Researcher: The target is the bacterial small ribosomal subunit protein uS8: MMVKDPISNFIVKLLNAGKAGKPTVLMSYSKHVAAIAEVLQKEGFLASVERKGKKPAKHLEVVIAFNEQKQSKINGVDRISKPSRRVYEQSKHLHPVMNGLGRLILSTPRGIMTDRTARKERVGGELLFKIW

The starting antibody Fv, numbered sequentially along each chain, is: VH: EVQLVESGGGLVQPGGSLRLSCATSGFTFSNYVMSWVRQPPGKALEWLGFITDKERDDTTEYSASVKGRFSISRDNSQSILYLQMNTLRAEDSATYYCARINQDTAEMDYWGQGTSVTVSS VL: DIVMTQSPSSLAVSAGEKVTMSCKSSQSLQLSFNKINILAWYQQKPGQSPKLLIYWASNRASGVPDRFTGSGSGTDFTLTINGVQAEDLAVYYCKQPVRGNTFGGGTKLELK

This is the structural model for those sequences.
Amino acid sequence: MMVKDPISNFIVKLLNAGKAGKPTVLMSYSKHVAAIAEVLQKEGFLASVERKGKKPAKHLEVVIAFNEQKQSKINGVDRISKPSRRVYEQSKHLHPVMNGLGRLILSTPRGIMTDRTARKERVGGELLFKIW
Amino acid sequence: EVQLVESGGGLVQPGGSLRLSCATSGFTFSNYVMSWVRQPPGKALEWLGFITDKERDDTTEYSASVKGRFSISRDNSQSILYLQMNTLRAEDSATYYCARINQDTAEMDYWGQGTSVTVSS
Amino acid sequence: DIVMTQSPSSLAVSAGEKVTMSCKSSQSLQLSFNKINILAWYQQKPGQSPKLLIYWASNRASGVPDRFTGSGSGTDFTLTINGVQAEDLAVYYCKQPVRGNTFGGGTKLELK
Repeated sequence: MMVKDPISNFIVKLLNAGKAGKPTVLMSYSKHVAAIAEVLQKEGFLASVERKGKKPAKHLEVVIAFNEQKQSKINGVDRISKPSRRVYEQSKHLHPVMNGLGRLILSTPRGIMTDRTARKERVGGELLFKIW
Repeated sequence: EVQLVESGGGLVQPGGSLRLSCATSGFTFSNYVMSWVRQPPGKALEWLGFITDKERDDTTEYSASVKGRFSISRDNSQSILYLQMNTLRAEDSATYYCARINQDTAEMDYWGQGTSVTVSS
Repeated sequence: DIVMTQSPSSLAVSAGEKVTMSCKSSQSLQLSFNKINILAWYQQKPGQSPKLLIYWASNRASGVPDRFTGSGSGTDFTLTINGVQAEDLAVYYCKQPVRGNTFGGGTKLELK
């Protein structure tokens, strides 16, 4: 029986597209993934995030940010909390990622946010992944 | 050409304070995470902390060995990195280096020549 | 916290020989998806500041000669110098930047 992990599927699509130099990624719409994508756009990893189509066949169109050398701005991702093993942490125990160049993405009662936002709002949550 | 030059080292008594400077040139200083590393005579390198770039709000992180006693700051207009060292101890005697953090790899791609700090009574 | 352990602490070799030194981390430094290992090697020659040698376990920094090769994955990493030269006399440090920064204890390379 296969364990479903929409977050890991999203990450794999972003990394594969970035490696191939293909800026646009399409996937099935999910509120959870869309919220994650919007945080990644705000943090500069994605250039744009758009909903497309009509219910129930809504899609999410995501464009990866590239630097001037046409390299993806997503250098790496480390998955932390998985469907088979959830990982949670308090805001005061969050530490900078990759000398502050990266972000830890959390699911909190106040929504999807970065480690920086979670510390400022003093809210903990589920540690989804690190990205930089 | 990227250059980092530390200054402000010297002899200081235990319990004293000292402020080190790292003057930088050849790159847009405010865009880079900066770090301090020290090396006691004849011993290994020890990371002390970093301060993030302007876009990431100049936030700091410290190693457990110096947290609460040392503080890192930066002057983005003058392109200078600082290390304020308080409550100095004999074990703080070392050569102190500033280093630039590469934006892509997160590694220390440029280092200064170092400045020596000696803590003795 | 991530502990970095290097071995040996020192070694002496003849010019032209192949040298291998080890770095072990207390936690995997390999990323989940793209399999990049976030491990660097630094060279510090006598009386000089450290210099970045290898990043991401196996990528040579600019200006680093081909005789330097980084390898390994997960928790076990190796720096190899294939044909040691006099200018390679230095202490070599491994380091991780994933959470804070942790240097290994160093491996001192000497010529016989």

Modeller: The structures and binding effects, however plausible, are computed and not measured.

Researcher: Does the candidate with heavy V33Q and light P97E bind less well than the starting design?

Modeller: Yes, far less well by prediction. Heavy V33 rests against target L101, and light P97 grazes target M98 and N99. The candidate has no reliable modelled pose, so its contacts are unknown. Polar side chains may be unwelcome beside that leucine and methionine, but neither substitution is isolated.

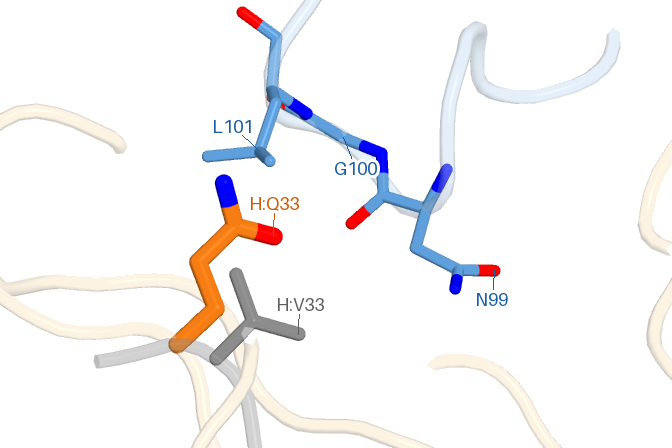
Heavy V33Q beside target N99, G100 and L101, with the old side chain gray, the new one orange and target residues blue. Only one of the repeated predictions is pictured each time, with dashes for its possible hydrogen bonds; some don't hold up in repeat predictions, and the text doesn't count them.

Researcher: Does heavy F50N compromise recognition?

Modeller: No, predicted recognition is about the same. The CDR-H2 phenylalanine lies against target P96, N99 and G100, whereas asparagine hydrogen-bonds to N99. The polar contact seems to compensate for the lost packing. The parent keeps F50.

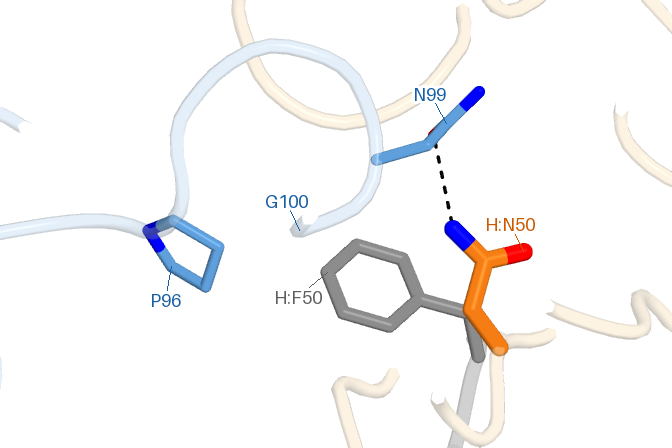
Heavy F50N with target P96, N99 and G100.

Researcher: How does light F33W compare with the parent in affinity?

Modeller: It is predicted to fall short. This CDR-L1 phenylalanine fits against target S8, I11, V12, L15, V77 and R79, a largely hydrophobic patch. Tryptophan gains D78 but loses L15. Light S32 also loses its packing against target D78 and its hydrogen bond to the R79 backbone, and light L31 leaves target G76. The larger ring probably unsettles the loop.

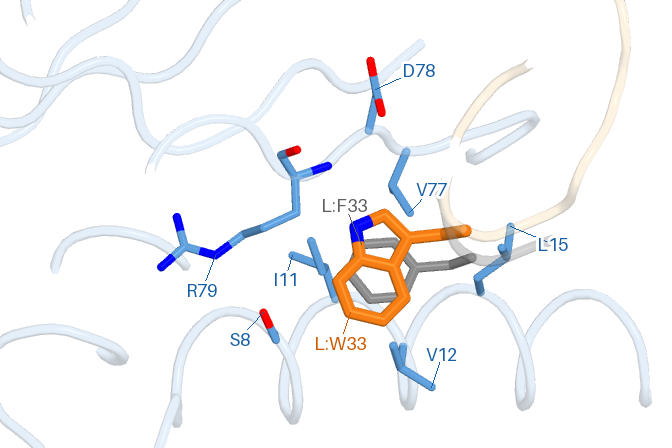
Light F33W with target S8, I11, V12, L15, V77, D78 and R79.

Researcher: Does the candidate with heavy T105N, heavy A106P and light P97L bind less well?

Modeller: No, it is predicted to bind better and becomes the parent. In CDR-H3, proline keeps alanine's contact with target M98 and backbone hydrogen bond to N99, and also reaches L101. Heavy N105 has no stable contact where threonine brushed target M98, and light L97 stays as peripheral as the proline it replaces.

Elsewhere, heavy T52 meets target G100, and heavy E55 and E61 form salt bridges with target K73 and R119. Heavy R56 loses its hydrogen bond to the target G100 backbone but escapes the like charge of R103. The benefit may be spread across the interface, and no substitution can claim it alone.

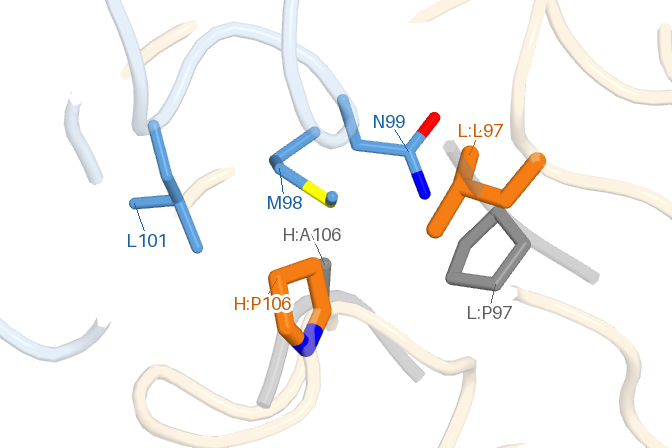
Heavy A106P and light P97L with target M98, N99 and L101.

Researcher: Do heavy T59E, light L31I and light N101H compromise recognition?

Modeller: Yes, severely in the prediction. In the parent, heavy T59 skims target R116, light L31 sits against target D78 and W132, and light N101 hydrogen-bonds to target N99. The candidate cannot be placed with confidence, so contacts cannot identify the cause.

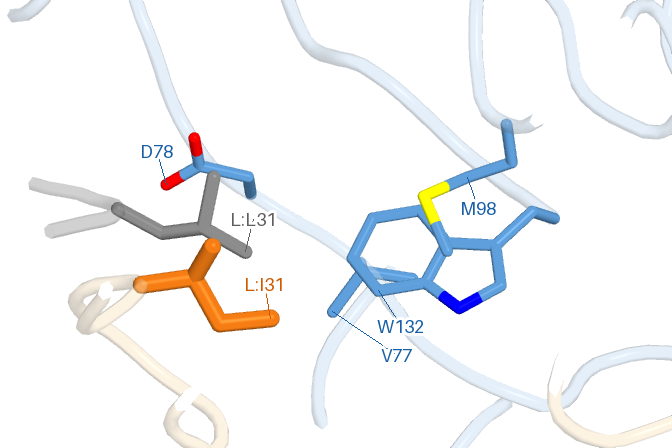
Light L31I with target V77, D78, M98 and W132.

Researcher: How does the combination of heavy F50T, light F33M and light I38L compare?

Modeller: Its predicted affinity is lower. Heavy T50 only brushes target N99, offering neither the ring's packing nor asparagine's hydrogen bond. Light M33 keeps target V77, D78 and R79 but loses S8, I11, V12 and a backbone hydrogen bond to D78. Light L38 meets target M98 as isoleucine does. Either of the removed rings could account for the decline.

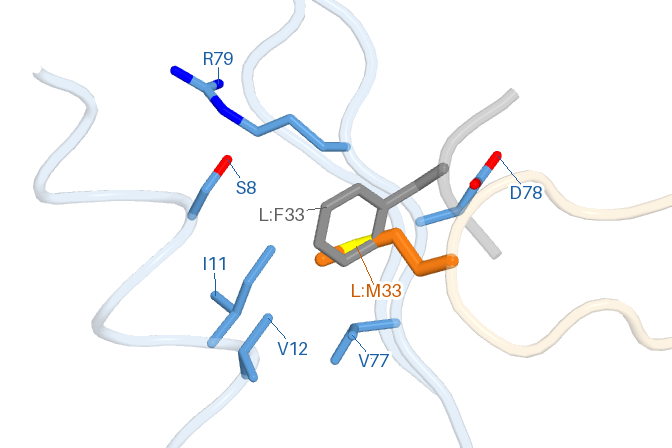
Light F33M with target S8, I11, V12, V77, D78 and R79.

Researcher: Do heavy Q103G and P106L weaken binding?

Modeller: Yes, the predicted loss is large. Heavy Q103 lightly touches target N75 and L101, and glycine retains only the latter. Heavy L106 preserves proline's contacts, although light I38 loses target M98. Such small changes hardly explain the result. Glycine might loosen CDR-H3, or leucine might crowd its neighbours.

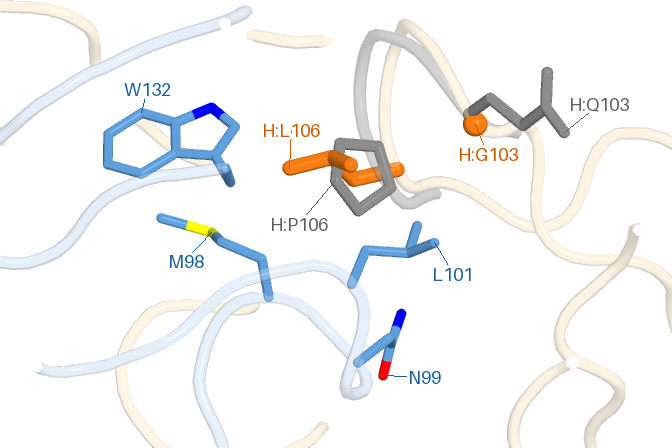
Heavy P106L and Q103G with target M98, N99, L101 and W132.

Researcher: Do heavy E55A, light F33Y and light L97P compromise recognition?

Modeller: Yes, predicted recognition is much poorer, and the pose shifts. Heavy A55 cannot keep the salt bridge to target K73. Light Y33 hydrogen-bonds to target S8 but loses its contacts with D78, while light P97 gains a backbone hydrogen bond to target M98.

Heavy D57 also loses its salt bridge to target R116, heavy R56 its hydrogen bond to the target L101 backbone, and heavy T52 its contact with target G100. New packing against target L15, R116 and W132 apparently cannot offset the disrupted CDR-H2 anchoring.

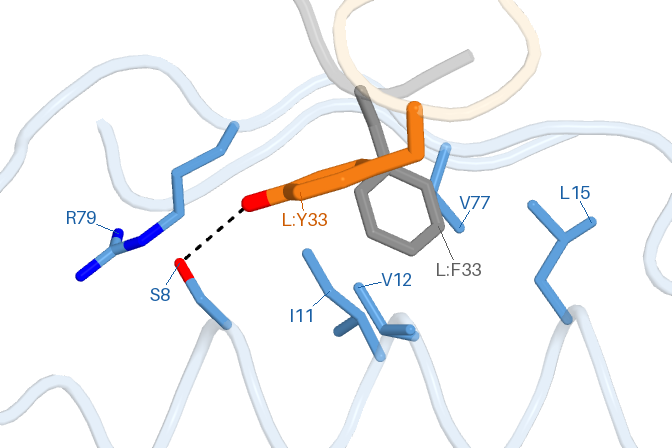
Light F33Y with target S8, I11, V12, L15, V77 and R79, the old binder laid onto the new pose.

Researcher: How does the candidate with heavy F50N, D53L and D57H compare in affinity?

Modeller: It closely matches the parent in the prediction and is not kept. Heavy N50 again trades packing for a hydrogen bond to target N99, and heavy 53 remains marginal to target L101. Heavy H57 still leans on target R116 but without aspartate's salt bridge, and the bridge from heavy E61 to target R119 also goes. Heavy R56 leaves target L101 for F45 and the E43 backbone, near the like charge of R103. Those bridges seem dispensable in this arrangement.

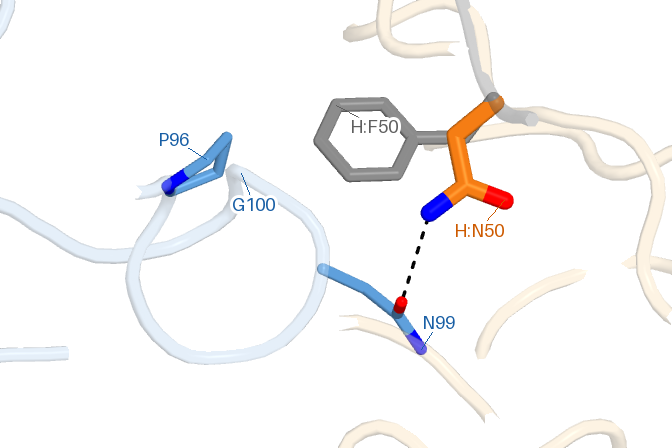
Heavy F50N with target P96, N99 and G100.

Researcher: Does the candidate with heavy V33M, F50Y and T59E bind less well?

Modeller: Yes, it is expected to bind far less well, and no dependable pose emerges. All three side chains grow, where the parent has heavy V33 against target L101, heavy F50 against target P96, N99 and G100, and heavy T59 near target R116. Crowding is plausible. T59E also appears in an earlier candidate without a reliable pose, making it suspect, though it is never tried alone.

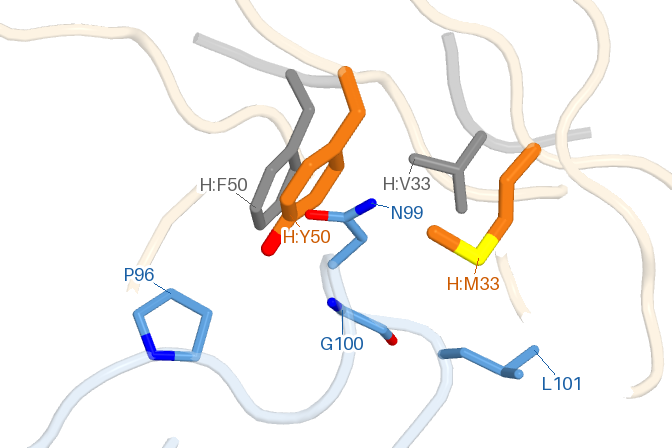
Heavy F50Y and V33M with target P96, N99, G100 and L101.

Researcher: Does heavy D104F compromise recognition?

Modeller: No, predicted recognition improves, and this becomes the parent. The CDR-H3 aspartate grazes target Q71 and N75, while phenylalanine grazes only N75. The contacts do not explain the gain. Removing a charge that has no salt-bridge partner on the target may help.

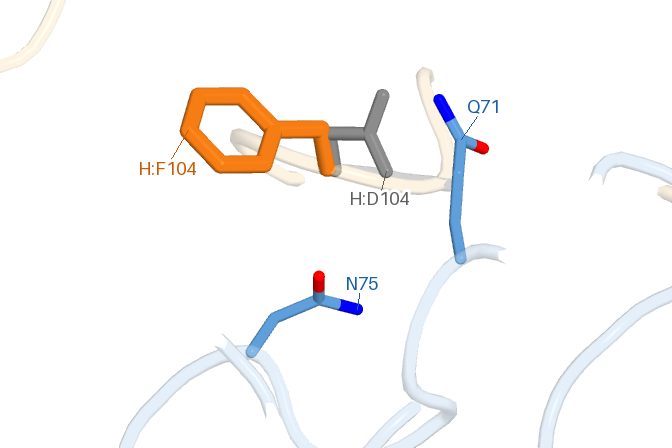
Heavy D104F with target Q71 and N75.

Researcher: How does heavy T59D compare with this parent?

Modeller: Predicted affinity is about equal, so T59 stays. Threonine hardly reaches target R116, whereas aspartate lies against it and forms a salt bridge. Heavy D57 already pairs with that arginine in the parent, so another acid may add little. Negative charge itself appears tolerable here.

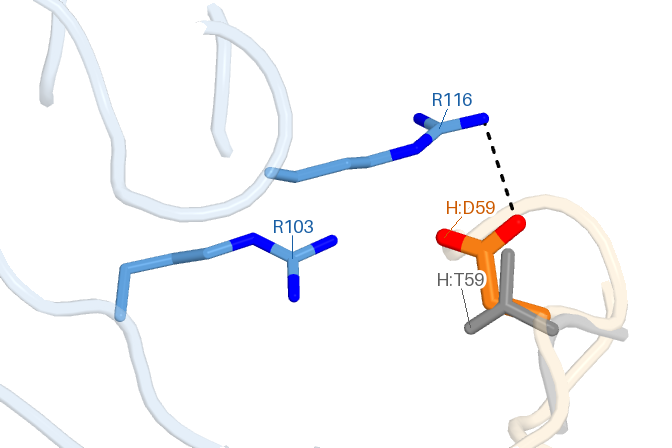
Heavy T59D with target R103 and R116.

Researcher: Does heavy P106S weaken binding?

Modeller: No, it is predicted to bind about as well, and P106 stays. Serine loses target L101 but keeps the M98 contact and the backbone hydrogen bond to N99, adding a hydrogen bond to the M98 backbone. A compact polar residue seems able to replace proline's packing with hydrogen bonding.

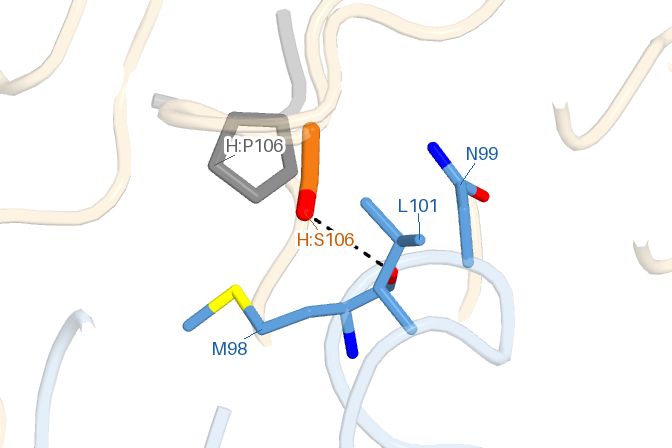
Heavy P106S with target M98, N99 and L101.

Researcher: Do heavy V33S and light R99Q compromise recognition?

Modeller: Yes, greatly, according to the prediction. Heavy S33 scarcely reaches target L101, which valine covers. In CDR-L3, light Q99 still lies against target H95 but lacks arginine's hydrogen bond to it. Light F33 also loses target S8. Both substitutions weaken a contact, and their effects cannot be separated.

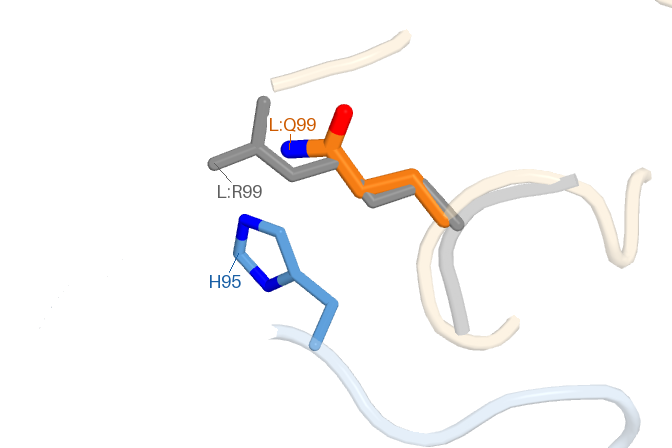
Light R99Q with target H95.

Researcher: How does the candidate with heavy D53N and R56L compare?

Modeller: It falls short in predicted affinity. Heavy 53 stays at the fringe of target L101. Heavy R56 lies along L101 and hydrogen-bonds to its backbone; leucine gives up both and contacts target R103 instead, keeping the backbone hydrogen bond to target R116. Losing the arginine is the likelier cause.

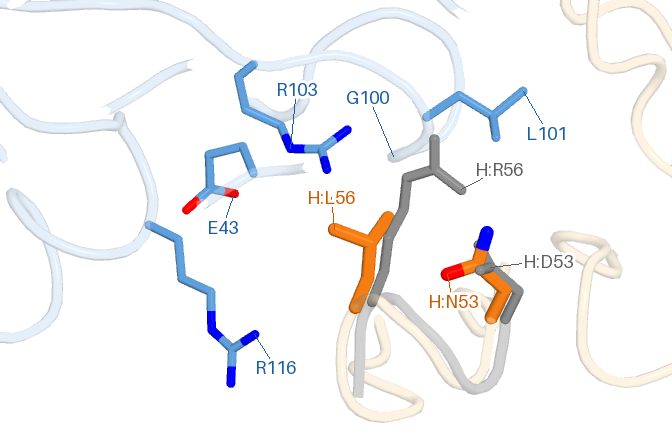
Heavy R56L and D53N with target E43, G100, L101, R103 and R116.

Researcher: Does heavy R56G alone bind less well?

Modeller: Yes, predicted binding is weaker. Glycine also keeps the backbone hydrogen bond to target R116 while losing the hold on L101. Heavy I101 gains contact with target L101, but light R99 loses its hydrogen bond to target H95. This single substitution suggests that arginine's long, hydrogen-bonding side chain matters.

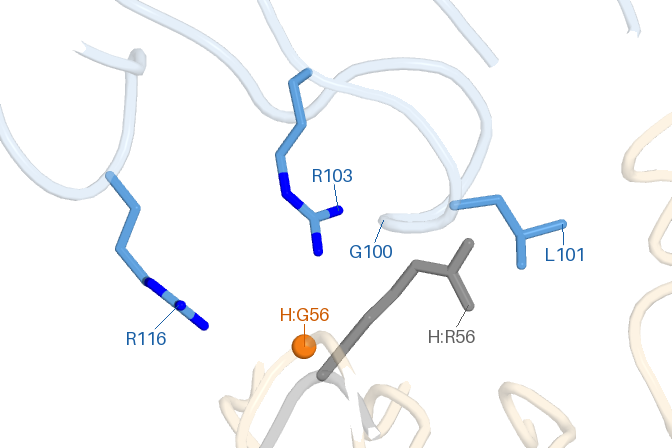
Heavy R56G with target G100, L101, R103 and R116.

Researcher: Do light L31Y and N34F compromise recognition?

Modeller: No, recognition is predicted to improve, and both are kept. Light Y31 retains leucine's contacts with target D78 and W132 and extends to M98 and K130. Light F34 exchanges asparagine's hydrogen bond to the target V77 backbone for packing against L15. The rings probably cover more nonpolar surface, though their separate contributions are unknown.

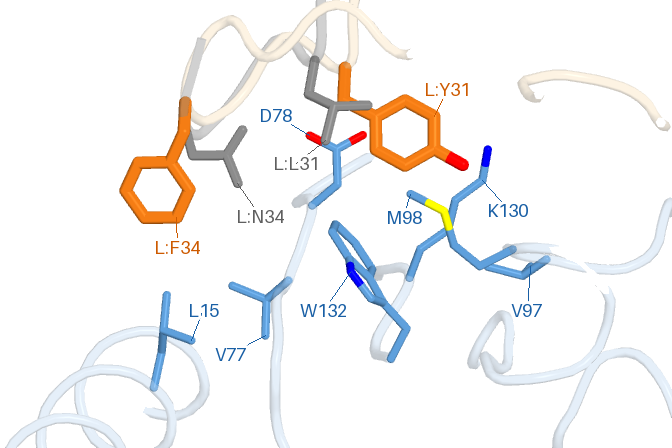
Light L31Y and N34F with target L15, V77, D78, V97, M98, K130 and W132.

Researcher: Which design is best overall?

Modeller: That candidate, with a confident modelled interface and far better predicted binding than the start. It carries heavy D104F, T105N and A106P, and light L31Y, N34F and P97L: VH: EVQLVESGGGLVQPGGSLRLSCATSGFTFSNYVMSWVRQPPGKALEWLGFITDKERDDTTEYSASVKGRFSISRDNSQSILYLQMNTLRAEDSATYYCARINQFNPEMDYWGQGTSVTVSS VL: DIVMTQSPSSLAVSAGEKVTMSCKSSQSLQYSFFKINILAWYQQKPGQSPKLLIYWASNRASGVPDRFTGSGSGTDFTLTINGVQAEDLAVYYCKQLVRGNTFGGGTKLELK

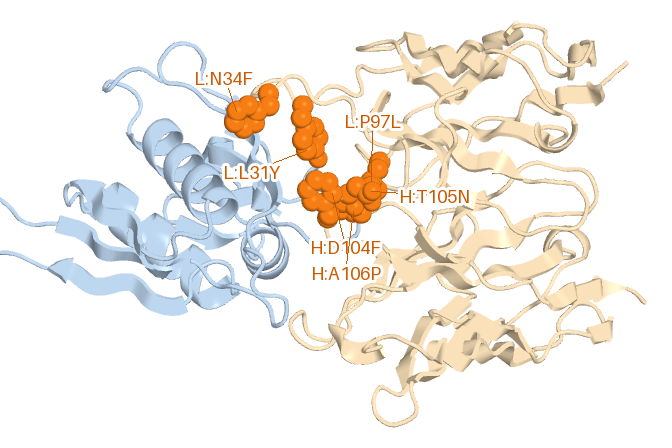
The whole final complex, with the target pale blue, the binder pale orange and side chains that differ from the start as orange spheres.

Researcher: What does this target want from a binder?

Modeller: The predictions favor an aromatic CDR-L1: light F33 against target S8, I11, V12 and V77, light F34 against L15, and light Y31 across M98, K130 and W132.

Around the target loop from H95 to L101, they favor hydrophobic heavy V33, long heavy R56, and hydrogen bonds from light R99 and N101, although only R56 is varied alone. Heavy 50 accepts phenylalanine or asparagine, and heavy 106 compact proline or serine. At heavy 104, phenylalanine is preferred to aspartate. Acidic heavy E55, D57 and E61 pair with target K73, R116 and R119, but an extra bridge to R116 brings no clear gain.

The predictions argue against tryptophan at light 33 and against removing the heavy R56 side chain. With less certainty, because the substitutions come in combinations, they also disfavor other replacements of light F33 or heavy V33, glutamate at heavy 59, and heavy Q103G together with P106L.